The target was a DUF2489 domain-containing protein from Undibacterium: MNHEDYVQSVHGQIVKTAMAMQSGEMSYLLGARKLDALRHEASVKNDDEDFMVFVAIASDTDDFPLGTVREYWDKDALAKLQPEIDAAETWAREHSEHICAKLIRRFS

The starting binder was a nanobody, numbered here sequentially along its chain: DVQLVESGGGLVQPGGSLRLSCAASESDFSTEIWAWYRQGPGEQRELVAVITRRGKQLYADSVKGRFTISRDNAKNMVYLLMSNLRPEDTAVYYCNRLGRDPWGQGTQVTVSS

Modelled complex:
């Protein structure tokens, strides 16, 4: 696969991720981490303005156990932490949901 | 409603330093993500620095190592310490909630040799 084809596949992943966040299929916290990572493969600037909100969210919530890593955490510890994770999810949605639509338009 | 007032700009020689301030009338200041932008003559506004809710700092490549963004949640203030200034840093500088309305009037920084 040449670089141009790979970058186009990354653009598709950005759109898919943003749509999954909008639909509730993927959390805004996990989605922010994925978009942060995908920007490195998308031939965009490190400081691309449309990605910065997701970089900031990912950076602020990098200590939360999300996705499959939760399997390795103590259940009682997860239960105690979950309200804070839920509040961060609401906060992340409020600060970034409008950018999801922007990304979809830009990379479609 | 949010009001943003930038200050601290001025005329400075290359290699000089300035400290910009942003007073924000925002009830949820401490939960916001704050940023500095700049707009040079005839240019589009560009992102310069971001400070997250937890105080983590992100910088445009052109200013890394020279600029420091900070925040004071008790005073509802955002700061930009600019060091080793260059003529290409000449711009109107704006603080903002990462691209969201409203915008302040900005503060002019002029770096002249």
């Amino acid at each position: 696969m040449n670089h141009e084809d790979y970058v186009q596949s990354v653009h598709g992943q950005i759109v898919k991720t943003a749509m999954a966040m909008q639909s509730g299929e993927m959390s805004y916290l996990l989605g922010a981490r994925k978009l942060d990572a995908l920007r490195h493969e998308a031939s965009v600037k490190n400081d691309d303005e449309d990605f910065m909100v997701f970089v900031a969210i990912a950076s602020d919530t990098d200590d939360f156990p999300l996705g499959t890593v939760r399997e390795y955490w103590d259940k009682d510890a997860l239960a105690k932490l979950q309200p804070e994770i839920d509040a961060a999810e609401t906060w992340a949605r409020e600060h970034s949901e409008h950018i999801c639509a922007k990304l979809i338009r830009r990379f479609s | 409603d949010v009001q943003l007032v930038e200050s601290g700009g001025g005329l400075v020689q290359p290699g000089g330093s300035l400290r910009l301030s942003c007073a924000a009338s925002e009830s949820d200041f401490s939960t916001e993500i704050w940023a500095w932008y700049r707009q040079g003559p005839g240019e589009q506004r560009e992102l310069v620095a971001v400070i997250t809710r937890r105080g983590k700092q992100l910088y445009a490549d052109s200013v890394k190592g020279r600029f420091t963004i900070s925040r004071d949640n008790a005073k509802n203030m955002v700061y930009l310490l600019m060091s080793n200034l260059r003529p290409e840093d000449t711009a109107v500088y704006y603080c903002n909630r990462l691209g969201r309305d409203p915008w302040g009037q900005g503060t002019q920084v002029t770096v002249s040799s």

All structures and changes in binding described below were computed by a model, and none was measured.

In the first step, Arg53→Ser rendered the binder neither more nor less potent in predicted binding, and the starting design remained the template. This CDR2 arginine had formed a salt bridge with target Asp60 and rested against target Trp91. Serine kept only the backbone hydrogen bond to Asp60, suggesting that the long side chain contributed little overall.

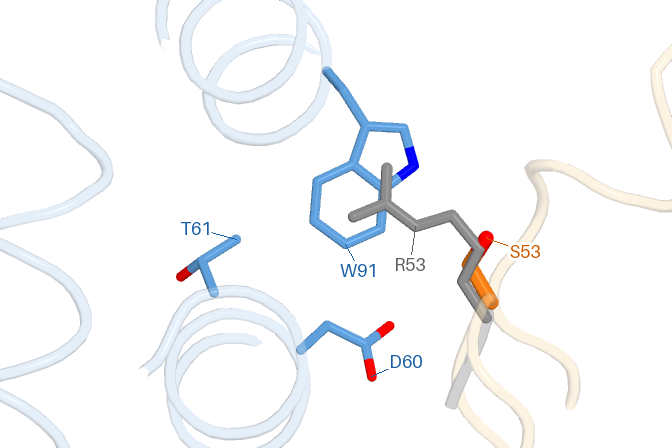
Arg53→Ser, with the old side chain in gray, the new one in orange and target Asp60, Thr61 and Trp91 in blue. Each close-up shows one of several predicted models, with close polar atoms joined by dashes; the text goes by what most predictions agree on, which may be fewer bonds.

The main finding for Leu98→Phe, in CDR3, was that it weakened the modelled interaction, so leucine stayed. Both side chains lay against target Met52 and Val53. The contacts did not explain the loss, although a rigid ring may have fitted this hydrophobic patch less comfortably.

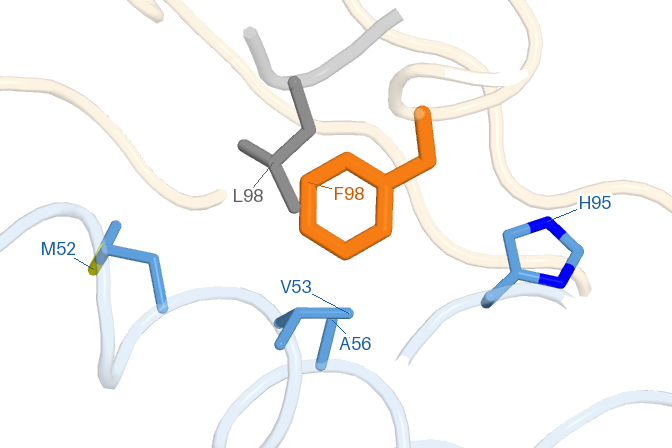
Leu98→Phe beside target Met52, Val53, Ala56 and His95.

Taken on its own, Arg54→Tyr appeared binding-neutral in the model and was not adopted. Tyrosine preserved this CDR2 position's backbone hydrogen bond and packing with target Asp60, but lost a bond to that residue's backbone and the salt bridge to target Asp63. The bridges from binder Arg53 to target Asp60 and binder Lys56 to target Asp62 also disappeared, implying that these charge pairs were dispensable.

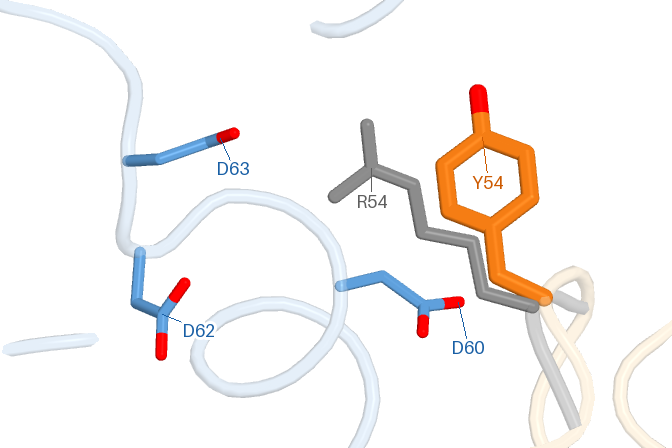
Arg54→Tyr with target Asp60, Asp62 and Asp63.

Predicted binding after Leu58→Phe was better than that of the template, and the mutation was carried forward. The CDR2 leucine had touched target Met52 and Val55, and phenylalanine extended this contact along the helix to Ser59. Broader coverage by the ring probably accounted for the gain, which came despite loss of the salt bridge between binder Arg53 and target Asp60.

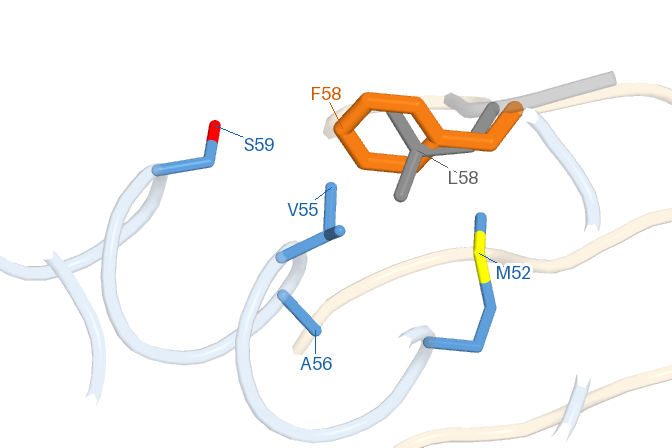
Leu58→Phe with target Met52, Val55, Ala56 and Ser59.

Arg53→Pro + Arg54→Lys made the nanobody a more potent binder in the model, and both entered the template. Proline stayed against target Trp91 but, lacking an amide hydrogen, gave up the backbone bond to target Asp60. Lysine retained arginine's contacts with Asp60 without the bridge to target Asp63. Elsewhere, binder Ile33 and Arg100 gained packing against target His95 and His98, respectively, while binder Lys56 lost its packing with target Ser59 and its bridge to Asp62. Proline may have stiffened the loop, but neither mutation was tested alone.

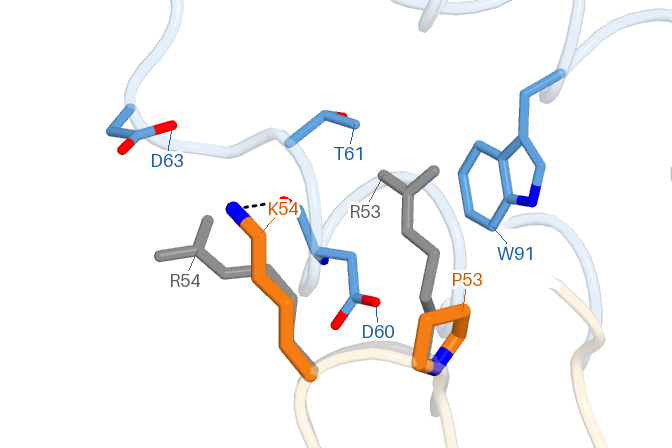
Arg53→Pro + Arg54→Lys near target Asp60, Thr61, Asp63 and Trp91.

The point to note about Gly55→Arg was that it left the computed interaction unchanged. Neither residue made lasting contact with the target from this CDR2 position, and glycine was retained.

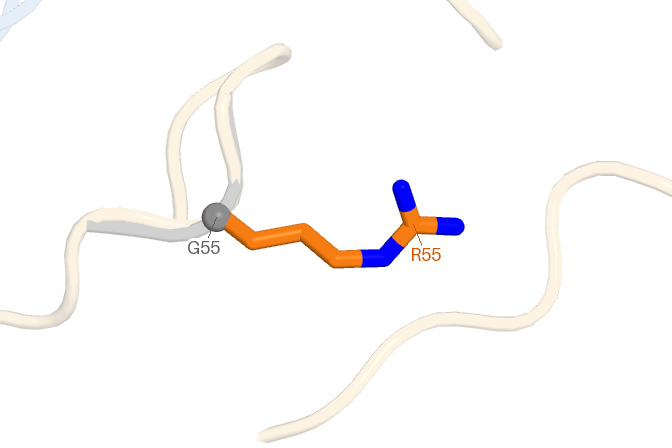
Gly55→Arg, with no target residue near enough to draw.

By itself, Thr52→Val appeared to disfavor binding in the prediction and was set aside. Valine, similar in shape to this CDR2 threonine, still sat against target Ala56 and Asp60 but had no hydroxyl to bond with the aspartate. That loss was the likely cause, although binder Lys56 also lost a hydrogen bond to target Ser59. A new salt bridge from binder Lys54 to target Asp63 did not compensate.

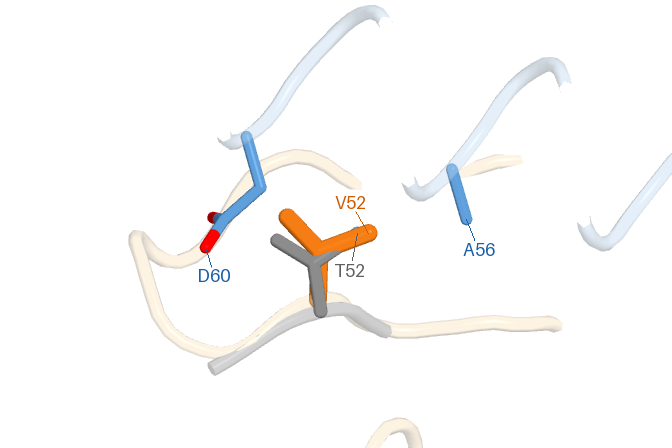
Thr52→Val beside target Ala56 and Asp60.

After Asp101→Gly, modelled binding surpassed that of the template, which this variant replaced. Neither residue at this CDR3 position steadily touched the target, so the effect was presumably indirect, through loop flexibility or removal of a negative charge. Binder framework Tyr37 gained packing and a hydrogen bond with target Glu49, while binder Leu47 lost its backbone bond to that glutamate. At target His98, a backbone bond from binder Gly99 replaced packing by binder Arg100. A close approach of like charges, binder Asp61 and target Asp47, was also relieved.

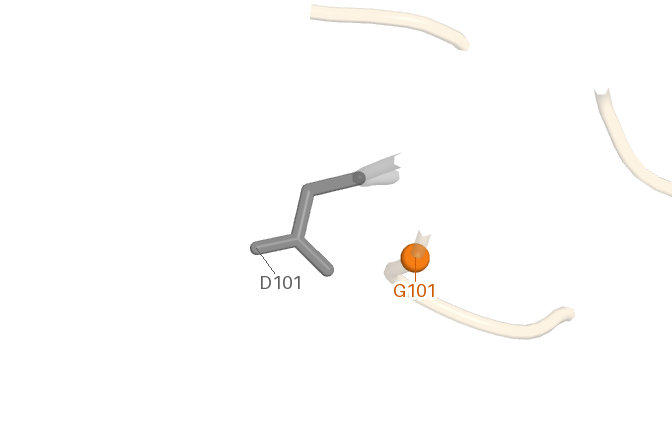
Asp101→Gly, with no target residue within drawing range.

Lys56→Arg left the binder's predicted potency about where it had been, and lysine stayed. Both CDR2 residues hydrogen-bonded to target Ser59. Arginine added packing there and a salt bridge to target Asp62, again suggesting that charge pairing along this acidic stretch offered little.

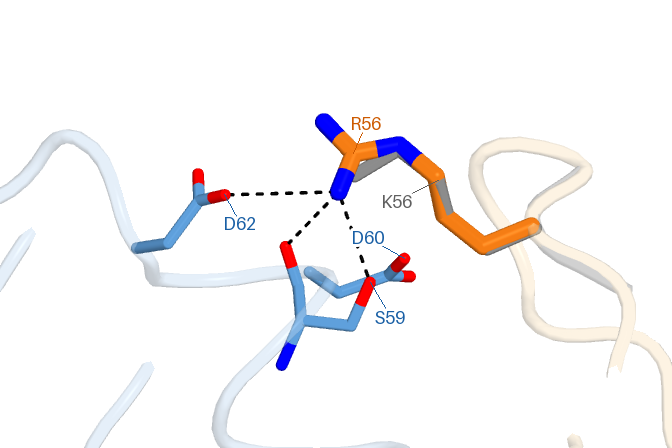
Lys56→Arg with target Ser59, Asp60 and Asp62.

What mattered about Leu98→Met was that it left the modelled interaction about as strong, and the template stood. Flexible methionine covered target Met52 and Val53 as leucine had. Binder Tyr37 lost its hold on target Glu49, and binder Val50 its contact with target Met52, at no evident net cost.

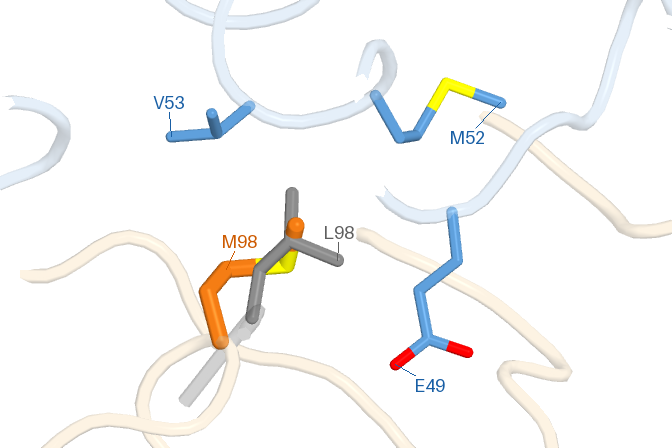
Leu98→Met beside target Glu49, Met52 and Val53.

Taken together, Thr52→Asn + Gly99→Tyr appeared to disfavor computed binding, and neither was kept. Asparagine bonded to the backbone of target Ala56 instead of to Asp60. In CDR3, tyrosine exchanged glycine's backbone bond to target His98 for a bond to the backbone of target Glu49 and packing against Glu49, Val53 and Ile99, while binder Tyr37 lost contact with Glu49. The missing Asp60 bond echoed the valine result, but the two mutations' effects could not be separated.

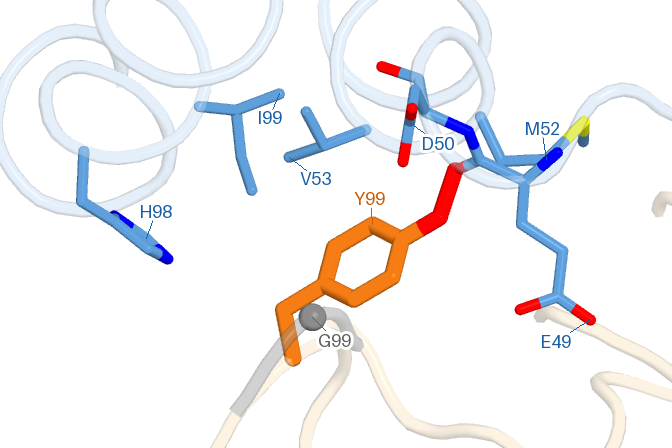
Gly99→Tyr with target Glu49, Asp50, Met52, Val53, His98 and Ile99.

Expected binding after Phe58→Thr + Leu98→Ile was worse than that of the template, and the pair was dropped. Threonine only grazed target Met52 and Val55 and no longer reached Ser59, whereas isoleucine kept leucine's partners, target Met52 and Val53. Loss of the ring was a plausible cause, though isoleucine's different branching could also have contributed.

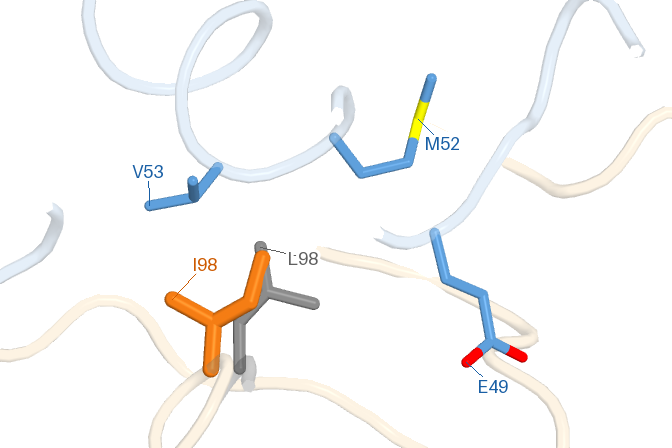
Leu98→Ile beside target Glu49, Met52 and Val53.

Thr52→Ser rendered predicted binding neither stronger nor weaker, so threonine remained. Serine gave up the packing against target Ala56 and Asp60 but preserved the hydrogen bond to Asp60. Read alongside valine, this step suggested that the hydroxyl mattered more than the methyl group.

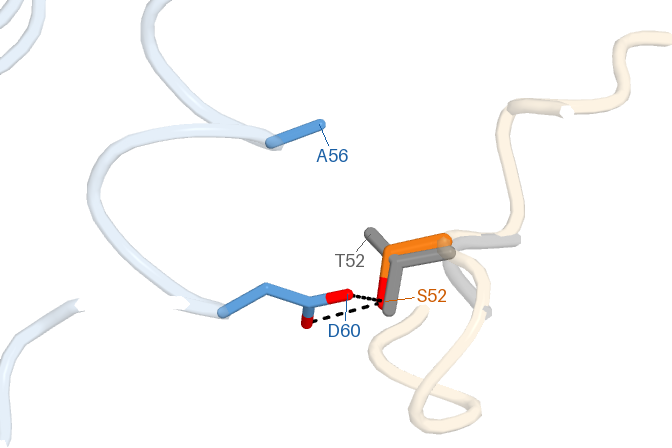
Thr52→Ser with target Ala56 and Asp60.

The finding for Thr31→Ser, in CDR1, was that it made no clear difference to computed affinity, and it was not retained. The backbone hydrogen bond to target Trp91 persisted, while that to target His95 was lost. Contact through the main chain may explain why a smaller side chain was tolerated.

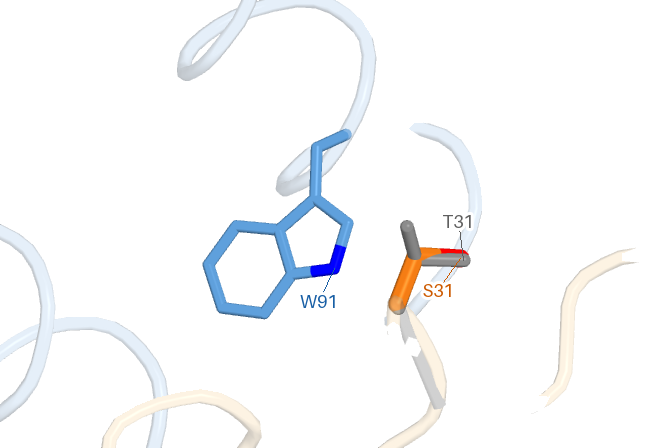
Thr31→Ser beside target Trp91.

In isolation, Glu32→Arg appeared unfavorable for modelled binding and was discarded. The CDR1 glutamate had hydrogen-bonded to target His95, whereas arginine merely brushed Glu94 and His95. Arginine's side chain cannot accept a hydrogen bond as a carboxylate does, which may explain the decline. Binder Ile33 gained a backbone bond to His95, but framework contacts with target Glu49 and Asp47 were lost.

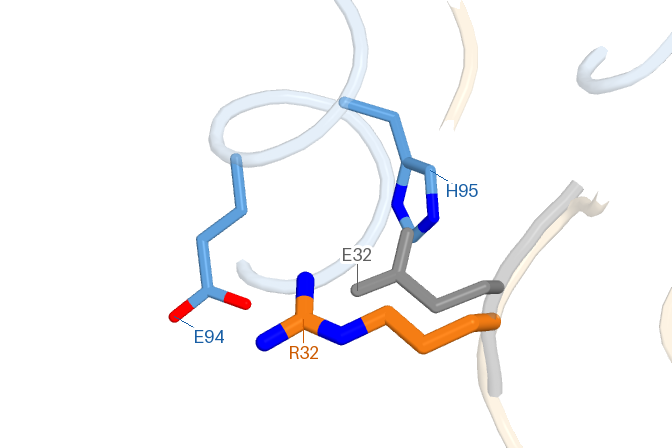
Glu32→Arg with target Glu94 and His95.

Predicted binding after Glu32→His + Thr52→Tyr was far worse than that of the template, which was kept. The original residues had hydrogen-bonded to target His95 and Asp60, respectively, but the variant could not be placed reliably on the target. Crowding by tyrosine at a small residue's site was conceivable, yet neither mutation could be singled out.

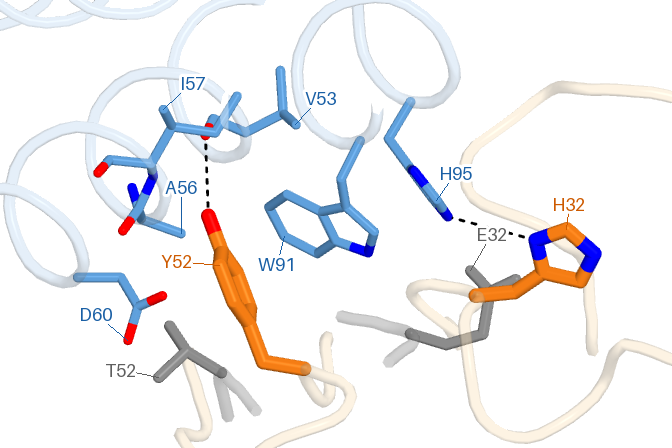
Glu32→His + Thr52→Tyr with target Val53, Ala56, Ile57, Asp60, Trp91 and His95.

Pro53→Asp rendered the binder far less potent in the model, and proline stayed. Aspartate restored the backbone bond to target Asp60 but lost the packing against target Trp91 and placed a negative charge beside Asp60. Binder Leu98 also lost contact with target Met52, and binder Gly99 its bond to target His98. Because serine had forgone Trp91 without penalty in an earlier template, charge repulsion was the likelier explanation.

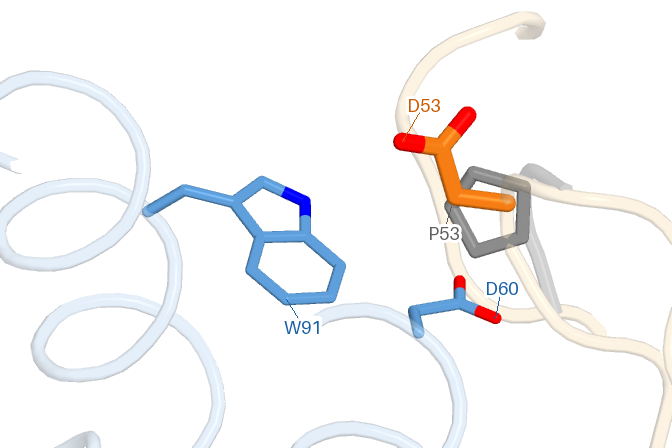
Pro53→Asp beside target Asp60 and Trp91.

The best design carried Arg53→Pro + Arg54→Lys + Leu58→Phe + Asp101→Gly, had a confidently modelled interface and was predicted to bind far better than the starting nanobody: DVQLVESGGGLVQPGGSLRLSCAASESDFSTEIWAWYRQGPGEQRELVAVITPKGKQFYADSVKGRFTISRDNAKNMVYLLMSNLRPEDTAVYYCNRLGRGPWGQGTQVTVSS

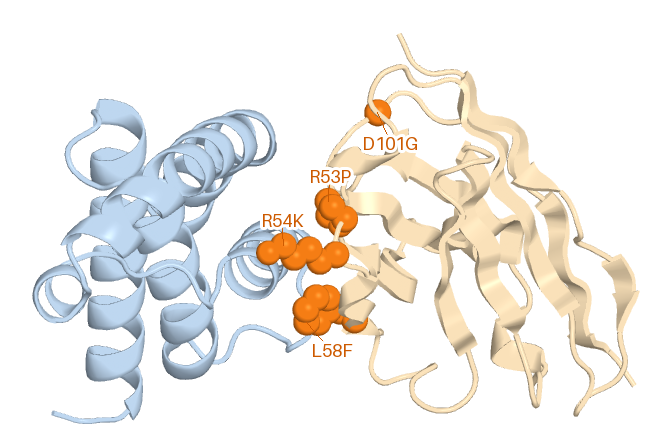
The whole final complex, with the target in pale blue, the binder in pale orange and side chains that differ from the start as orange spheres.

Overall, the predictions favored hydrophobic coverage of the target helix around Met52, Val53 and Val55, with phenylalanine at binder position 58 and leucine or methionine at 98. At target Asp60 they favored a small hydroxyl-bearing residue at binder position 52, followed by the Pro53 and Lys54 pair, whose proline lay against target Trp91. They also preferred glutamate at binder position 32, facing target His95, and glycine over aspartate at 101, away from direct contact. They disfavored phenylalanine at binder position 98, arginine at 32, loss of the hydroxyl at 52 and especially aspartate at 53, while salt bridges to target Asp62 and Asp63 brought no evident benefit.